Biochemist: The target is a DUF3783 domain-containing protein from Deferribacter, possibly just one domain of it: MRTTKILVCGMGEIEFGALCKMCEKEKFDEPVIVFEGHKDLLVKDLLKFQPDVENKKATKERMILFNDMPQQEIIRFIETYKKYGFPKPLFCVVTEHNVEWSIEYLLSHLVKEREEVERYHRMRQKR

The starting minibinder is: QLENYKLIEVKYKNKKGQDVTLILDWNDDAELLKAYAIIKPAGYIYELTEDEYEDVSDEIEEGKEIFLAQ

The two are predicted to dock like this:
């Protein structure tokens, strides 16, 4: 296994273990978790190798990042994830842009995107 | 495994100038079952409600071009 297909952050050990069991049962690639200590490392590097770090605390934000995965499988993962009752994460795909970003930079952008979508949703409800 | 799947991909540029890929799943009665948006450059994935898809569809009709990314 050379390149990670499912990269995860923002989960504790027990919850990540449950996610791994879901992936095994539902026939997804084994997910790989990254920690607060990895936050300054680039997406492209972390997809290949996760160096050992001292700070193994979960990142503040929960994220699931899909890499080189067919759209049908991404949707199947999202729907399966919801059925298993996990808390809602920031779902995203690797792009030609974000592959060059640190995890910290990516998370900050995703939070902004979520806030914009939530603002749009609130405006929709007012009308 | 997914058999007989019919997902329709629509690419457009939103009002902020971001590239967006819509992934749509329609039933036989032309009713939307699921809609997801992938928003570049961050790659954020957002599930749309039917009402939210209608707003995006209106935005596309208001002069946003649909183009296919290479």
């Amino acid at each position: 296994m050379r390149t990670t297909k499912i990269l995860v952050c923002g989960m504790g050990e027990i919850e990540f273990g449950a996610l791994c069991k879901m992936c095994e049962k539902e026939k997804f690639d084994e997910p790989v978790i990254v920690f607060e200590g990895h936050k300054d490392l680039l997406v492209k590097d972390l997809l290949k190798f996760q160096p050992d770090v001292e700070n193994k605390k979960a990142t503040k934000e929960r994220m699931i990042l899909f890499n080189d995965m067919p759209q049908q499988e991404i949707i199947r993962f999202i729907e399966t994830y919801k059925k298993y009752g996990f808390p809602k994460p920031l779902f995203c795909v690797v792009t030609e842009h974000n592959v060059e970003w640190s995890i910290e930079y990516l998370l900050s952008h995703l939070v902004k995107e979520r806030e914009e979508v939530e603002r749009y949703h609130r405006m929709r409800q007012k009308r | 495994q997914l058999e007989n799947y019919k997902l329709i991909e629509v690419k457009y540029k939103n009002k902020k100038g971001q590239d967006v890929t819509l992934i749509l799943d329609w039933n036989d009665d032309a009713e939307l079952l699921k809609a997801y948006a992938i928003i570049k450059p961050a790659g954020y994935i957002y599930e749309l409600t039917e009402d939210e898809y209608e707003d995006v569809s209106d935005e596309i009709e208001e002069g946003k071009e649909i183009f296919l990314a290479q």

Where do they meet?

Structural biologist: The binder's fourth strand pairs with the target's strand at Phe91 and Val93. Its sheet covers the target helix bearing Gln71 and Ile75, a loop reaches target Trp101, and its first helix meets target Tyr120, His121 and Arg124. All structures and binding effects here are predictions, plausible estimates rather than measurements.

Biochemist: I'll name mutations on the binder, and you name their partners on the target. What about Tyr5Ser + Asp55Trp?

Structural biologist: Tyr5, in a loop, has no stable partner, while helical Asp55 hydrogen-bonds to Tyr120 and salt-bridges Arg124. The pair is predicted to be tolerated. Ser5 grazes Gln72 and Trp55 holds nothing, so Asp55's bonds seem dispensable here. The start remains the running best.

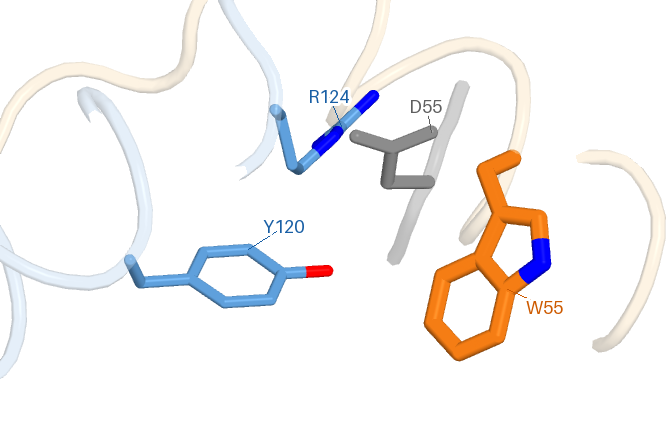
Asp55Trp near Tyr120 and Arg124, with the old side chain gray, the new one orange and target residues blue. The close-ups each come from a single predicted structure, whose polar contacts are dashed; the text counts only contacts that most of the models share.

Biochemist: And Glu9Thr + Ile23Lys?

Structural biologist: Both sit in the sheet, Glu9 hydrogen-bonding to Gln71 and Ile23 lying against Gln71 and Ile75. This is predicted to be severely damaging. Thr9 hardly reaches Gln71, and Lys23 bonds to it but leaves Ile75. A charge may suit this partly greasy patch poorly.

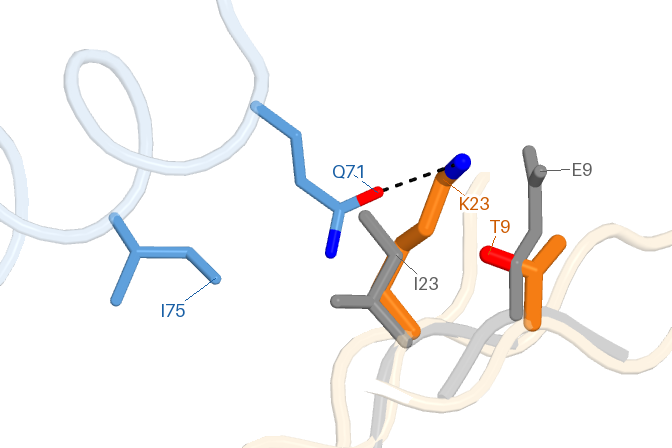
Ile23Lys + Glu9Thr beside Gln71 and Ile75.

Biochemist: Lys40His + Ala42Asp?

Structural biologist: Lys40, on the third strand, touches Thr95 and salt-bridges Glu96. Loop residue Ala42 rests on Trp101 and His109, its backbone bonded to Asn98. The variant is predicted to be very damaging, and the binder shifts. His40 bonds to Glu113 and Asp42 to His109, but Asp42 leaves Trp101 and probably repels nearby Glu113.

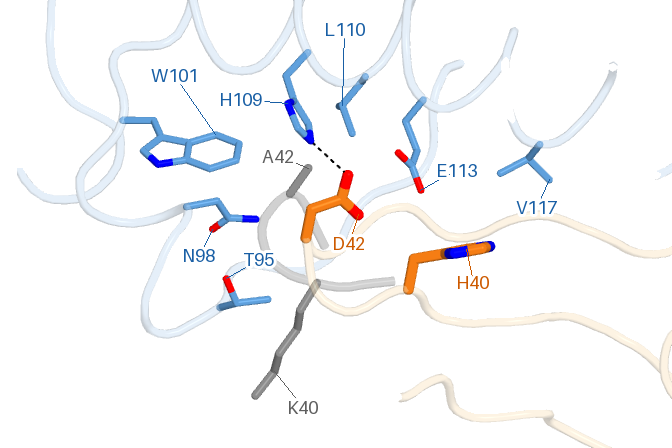
Ala42Asp + Lys40His among Thr95, Trp101, His109 and Glu113.

Biochemist: Lys40Phe + Glu52Asp?

Structural biologist: Lys40 has those same partners, and helical Glu52 touches Tyr120 and bonds to His121. The combination is predicted to be advantageous, becoming the running best. Phe40 lies against Glu113 and Val117, while Asp52 keeps His121 and adds a salt bridge to Arg124. Nonpolar burial or charge pairing could be responsible.

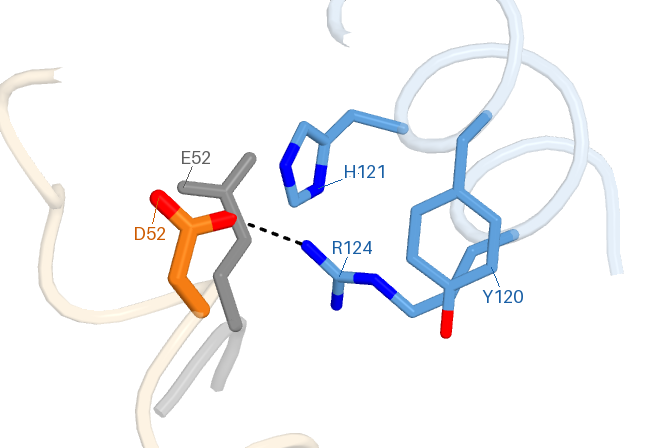
Glu52Asp with Tyr120, His121 and Arg124.

Biochemist: Trp26Phe + Thr49Asp?

Structural biologist: Neither Trp26, on the second strand, nor loop residue Thr49 has a lasting contact. Together the mutations are predicted to be advantageous, and both carry forward. Asp49 hydrogen-bonds to His121, which may help, though Phe26 could act indirectly without touching the target.

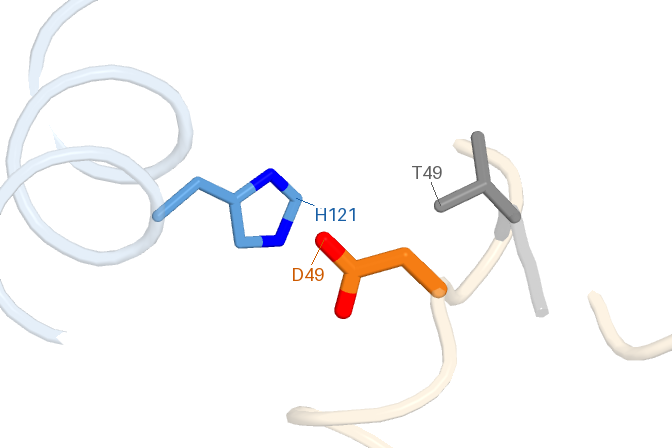
Thr49Asp beside His121.

Biochemist: What of Lys16Phe + Ala42Gln?

Structural biologist: Lys16 salt-bridges Glu116 from a loop, and Ala42 still rests on Trp101 and His109. These are predicted to be tolerated, leaving the running best unchanged. Phe16 finds Tyr120, and Gln42 touches Trp101 and Leu110 and bonds to Glu113. Gains and losses perhaps cancel.

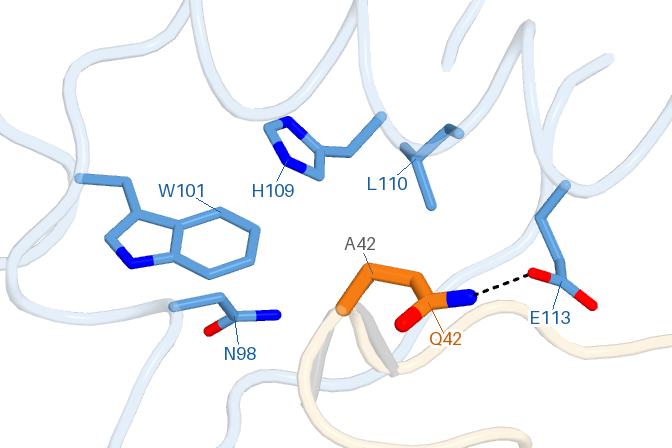
Ala42Gln near Trp101, His109, Leu110 and Glu113.

Biochemist: Ala42His + Asp55Glu?

Structural biologist: Ala42 sits as before, and Asp55 bonds to Tyr120 and Arg124. The pair is predicted to be damaging. Glu55 keeps both partners, and His42 adds Leu110 and Glu113, yet binder Asp49 no longer leans on His121. The ring may fit awkwardly despite its extra contacts.

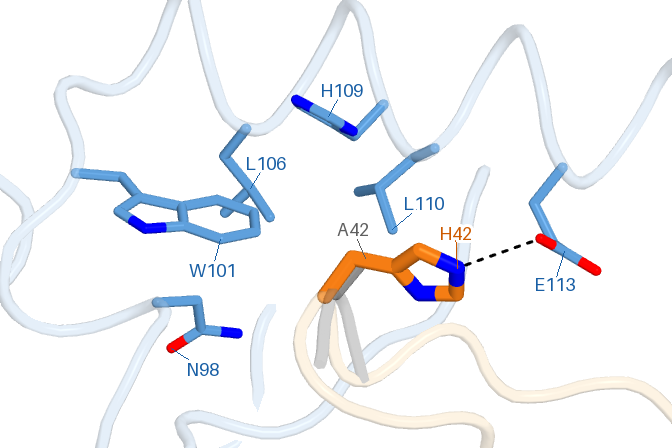
Ala42His among Trp101, His109, Leu110 and Glu113.

Biochemist: And Ile23Asn + Ala42His?

Structural biologist: Ile23 leans on Gln71, and Ala42 on Trp101 and His109. This one is predicted to be heavily damaging. His42 sits much as in the previous variant, while Asn23 scarcely meets Gln71, suggesting that losing isoleucine's nonpolar bulk adds to the cost.

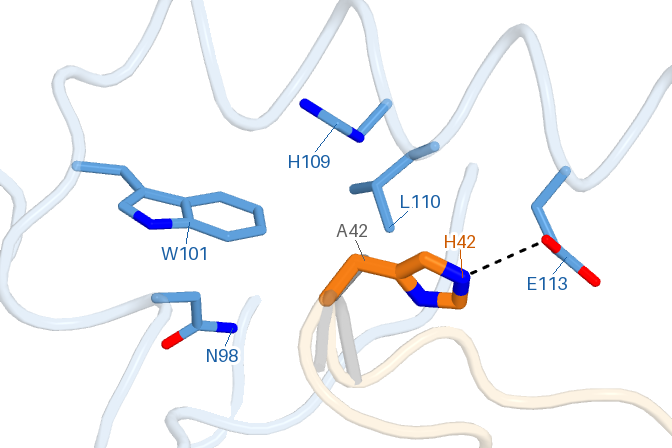
Ala42His with Asn98, Trp101, His109 and Glu113.

Biochemist: Asp25Leu + Ala42Asn?

Structural biologist: Asp25, on the second strand, has no regular partner, and Ala42 has its usual ones. The variant is predicted to be advantageous and becomes the running best. Leu25 meets Ile75, a natural hydrophobic match. Asn42 keeps Asn98 and Trp101 and hydrogen-bonds to Glu113 and the His109 backbone, plausibly because a short, neutral amide fits there. Either mutation may supply the gain.

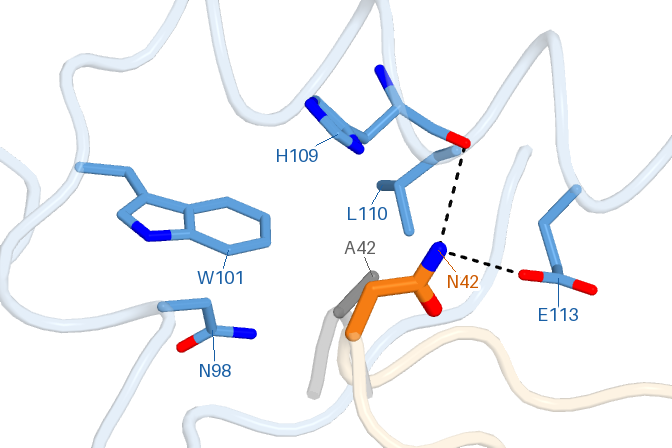
Ala42Asn among Asn98, Trp101, His109 and Glu113.

Biochemist: Gly43Val + Tyr46Gln?

Structural biologist: Both belong to the pairing strand, where Gly43 bonds backbone to backbone with Val93 and Tyr46 covers Val117 and His121. They are predicted to be severely damaging. No reliable binding arrangement emerges, so the cause is uncertain, but a branched valine could obstruct strand pairing.

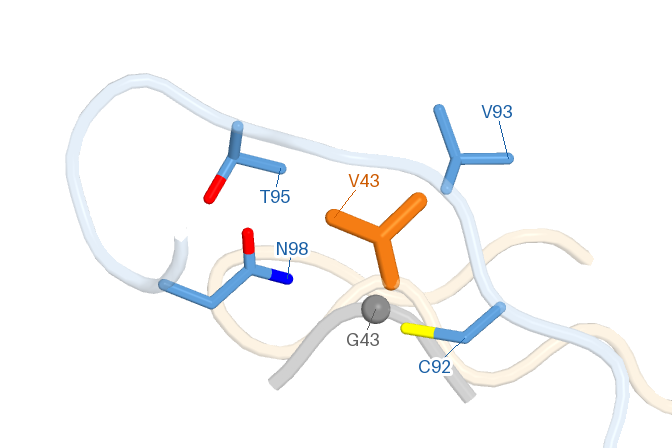
Gly43Val near Cys92, Val93, Thr95 and Asn98.

Biochemist: Gln1Glu + Asp51Gln?

Structural biologist: Terminal Gln1 just brushes Lys83, and helical Asp51 bonds to Gln125 and, through backbone, Arg124. Both together are predicted to be tolerated, with no gain to keep. Glu1 has no settled partner and Gln51 retains only Gln125, so these edges seem forgiving.

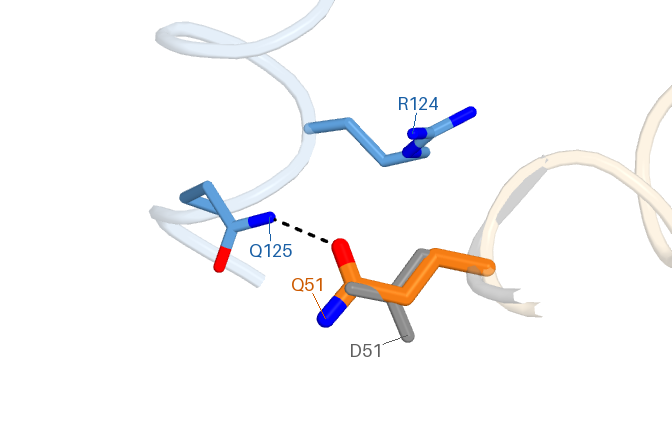
Asp51Gln beside Arg124 and Gln125.

Biochemist: Tyr36Phe + Asp52Arg?

Structural biologist: Tyr36, on the third strand, covers Ile75, Ile78 and Glu79, hydrogen-bonding to the last. Asp52 engages His121 and Arg124. The variant is predicted to be tolerated but isn't adopted. Phe36 preserves the ring's packing and Arg52 still touches His121, so neither the hydroxyl nor the salt bridge looks essential.

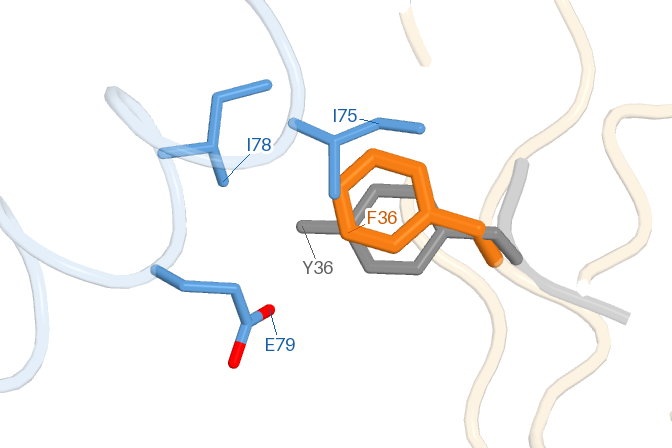
Tyr36Phe against Ile75, Ile78 and Glu79.

Biochemist: Ile23Phe + Asn42Gln?

Structural biologist: Ile23 touches Gln71, while Asn42 bonds to Asn98, Glu113 and the His109 backbone. The exchange is predicted to be damaging. Phe23 adds Ile75, but the longer Gln42 loses the His109 bond. Glutamine was tolerated earlier, though against alanine, so this may reflect giving up asparagine's fit or accommodating a bulky Phe23.

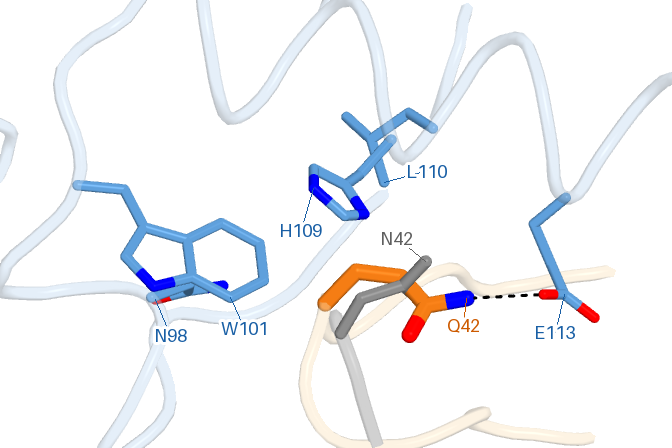
Asn42Gln near Trp101, His109, Leu110 and Glu113.

Biochemist: Gly43Asp + Tyr46Trp?

Structural biologist: Gly43 pairs with Val93, and Tyr46 lies over Val117 and His121. This is predicted to be strongly damaging. Asp43 keeps the pairing and even bonds to Thr95 and Asn98, while Trp46 loses His121. Forcing a side chain into glycine's space may cost more than those bonds return.

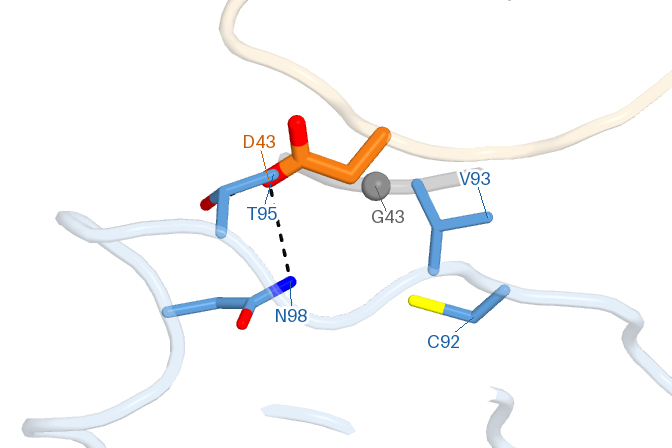
Gly43Asp beside Val93, Thr95 and Asn98.

Biochemist: Asp52Lys + Asp55Glu?

Structural biologist: Both aspartates salt-bridge Arg124, and Asp52 also bonds to His121. The pair is predicted to be tolerated, so the running best stands. Lys52 merely rests on His121, and Glu55 keeps its bridge. Position 52 again seems indifferent to charge.

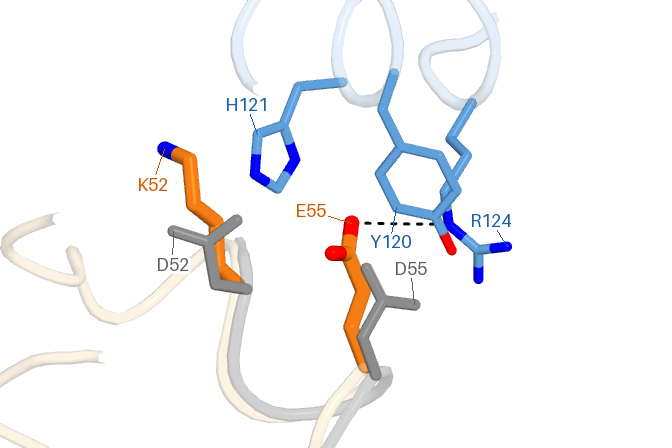
Asp55Glu + Asp52Lys near Tyr120, His121 and Arg124.

Biochemist: Tyr5Leu + Asp55Gln?

Structural biologist: Tyr5 now lies against Gln72, and Asp55 salt-bridges Arg124. The variant is predicted to be highly damaging. Leu5 only skims Gln72, Gln55 retains just a hydrogen bond to Arg124, and binder Lys16 loses Glu116. Since serine and tryptophan were tolerated at these positions in the starting design, the contacts don't readily explain so large a drop.

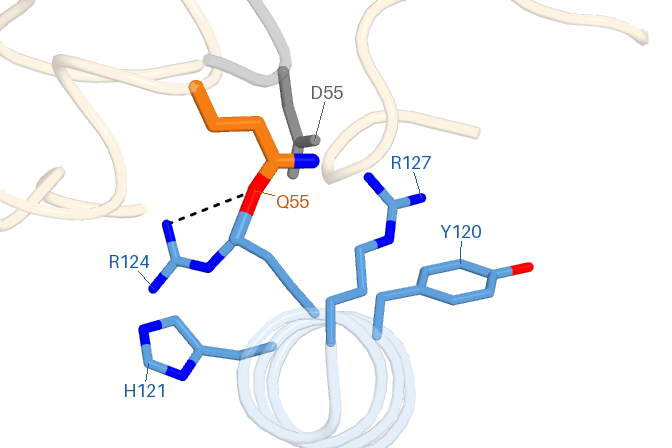
Asp55Gln near Tyr120, His121, Arg124 and Arg127.

Biochemist: Gly43Glu + Ile45Leu?

Structural biologist: Gly43 pairs with Val93. Ile45 pairs with Phe91 and also nestles against Phe66, Cys92 and Val93. These mutations are predicted to be very damaging. The backbone bonds survive, but Glu43 presses on Val93 and Thr95, and Leu45 touches only Ile78 and Phe91. Crowding and a poorer hydrophobic fit could both contribute.

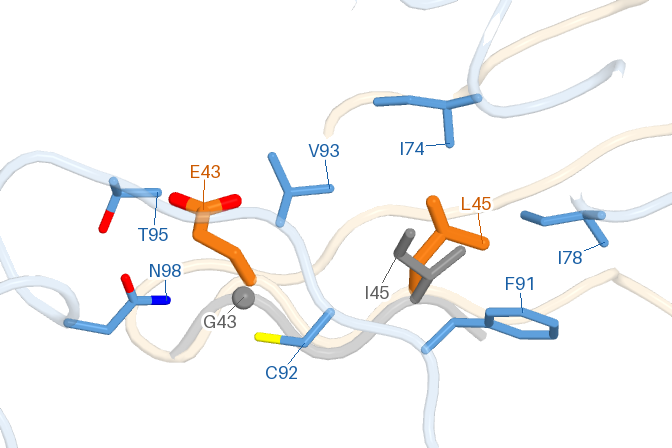
Ile45Leu + Gly43Glu near Ile78, Phe91, Val93 and Thr95.

Biochemist: Lys16Tyr + Tyr46Arg?

Structural biologist: Lys16 salt-bridges Glu116, and Tyr46 covers Val117 and His121. The result is predicted to be tolerated, without displacing the running best. Tyr16 has no steady partner, while Arg46 rests on Val117 and bonds to His121. Position 46 apparently needs no ring, which casts more suspicion on position 43 in the earlier pairs.

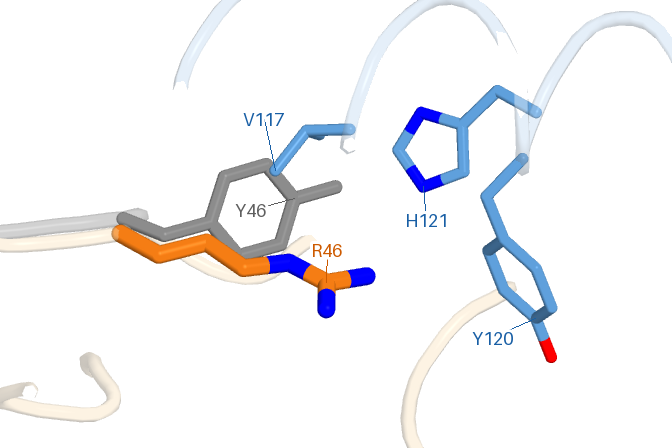
Tyr46Arg with Val117, Tyr120 and His121.

Biochemist: Asn42His + Asp55Glu?

Structural biologist: Asn42 bonds to Asn98, Glu113 and the His109 backbone, and Asp55 bridges to Arg124. This is predicted to be damaging. Glu55 keeps the bridge and adds Tyr120, while His42 gains Leu110 but loses the His109 bond. Glu55 was tolerated alongside Lys52, so histidine is the likelier cause.

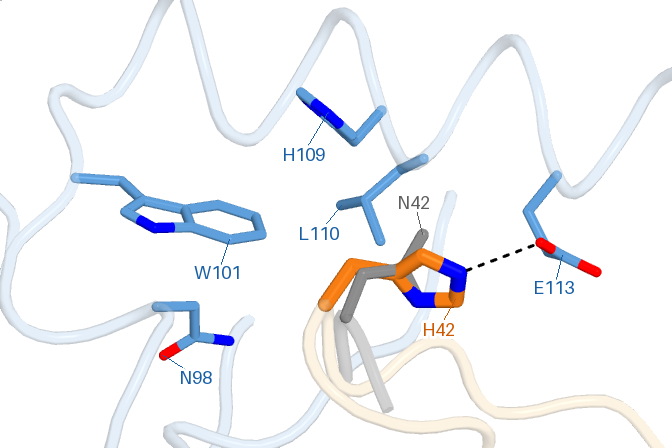
Asn42His among Trp101, His109, Leu110 and Glu113.

Biochemist: Which design comes out best overall?

Structural biologist: The one carrying Asp25Leu + Trp26Phe + Lys40Phe + Ala42Asn + Thr49Asp + Glu52Asp. It is predicted to be highly advantageous relative to the start, with a confidently modelled interface: QLENYKLIEVKYKNKKGQDVTLILLFNDDAELLKAYAIIFPNGYIYELDEDDYEDVSDEIEEGKEIFLAQ

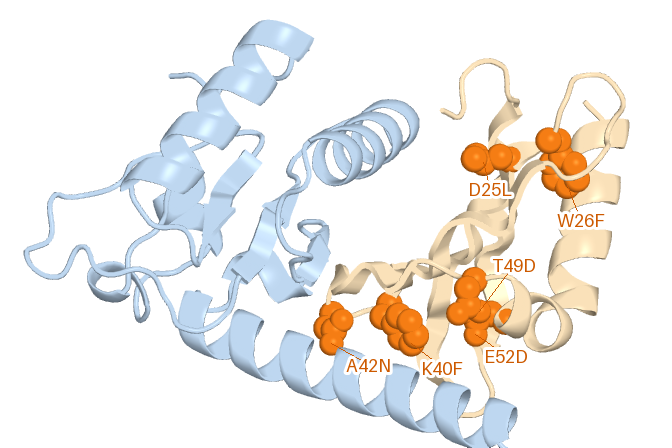
The whole final complex, with the target pale blue, the binder pale orange and side chains that differ from the start as orange spheres.

Biochemist: So what does this target want?

Structural biologist: Mutations came in pairs, so individual roles remain inferences. The predictions favor a strand paired with target Phe91 and Val93, with glycine at binder position 43 and isoleucine at 45 reaching target Phe66. Binder Tyr44, never varied, lies alongside on target Leu110 and Arg114. They also favor nonpolar cover from binder Ile23, Leu25 and an aromatic ring at 36 over the target's Gln71 to Glu79 stretch, with binder Phe40 near target Val117. At binder position 42, asparagine looks best, bonding to target His109 and Glu113.

Binder positions 16, 46, 51 and 52 appear more adaptable, while an acid at 55 is the cautious choice facing target Arg124. The predictions argue against any side chain at binder position 43, polar residues at 23, and aspartate or histidine at 42, even when these make extra hydrogen bonds.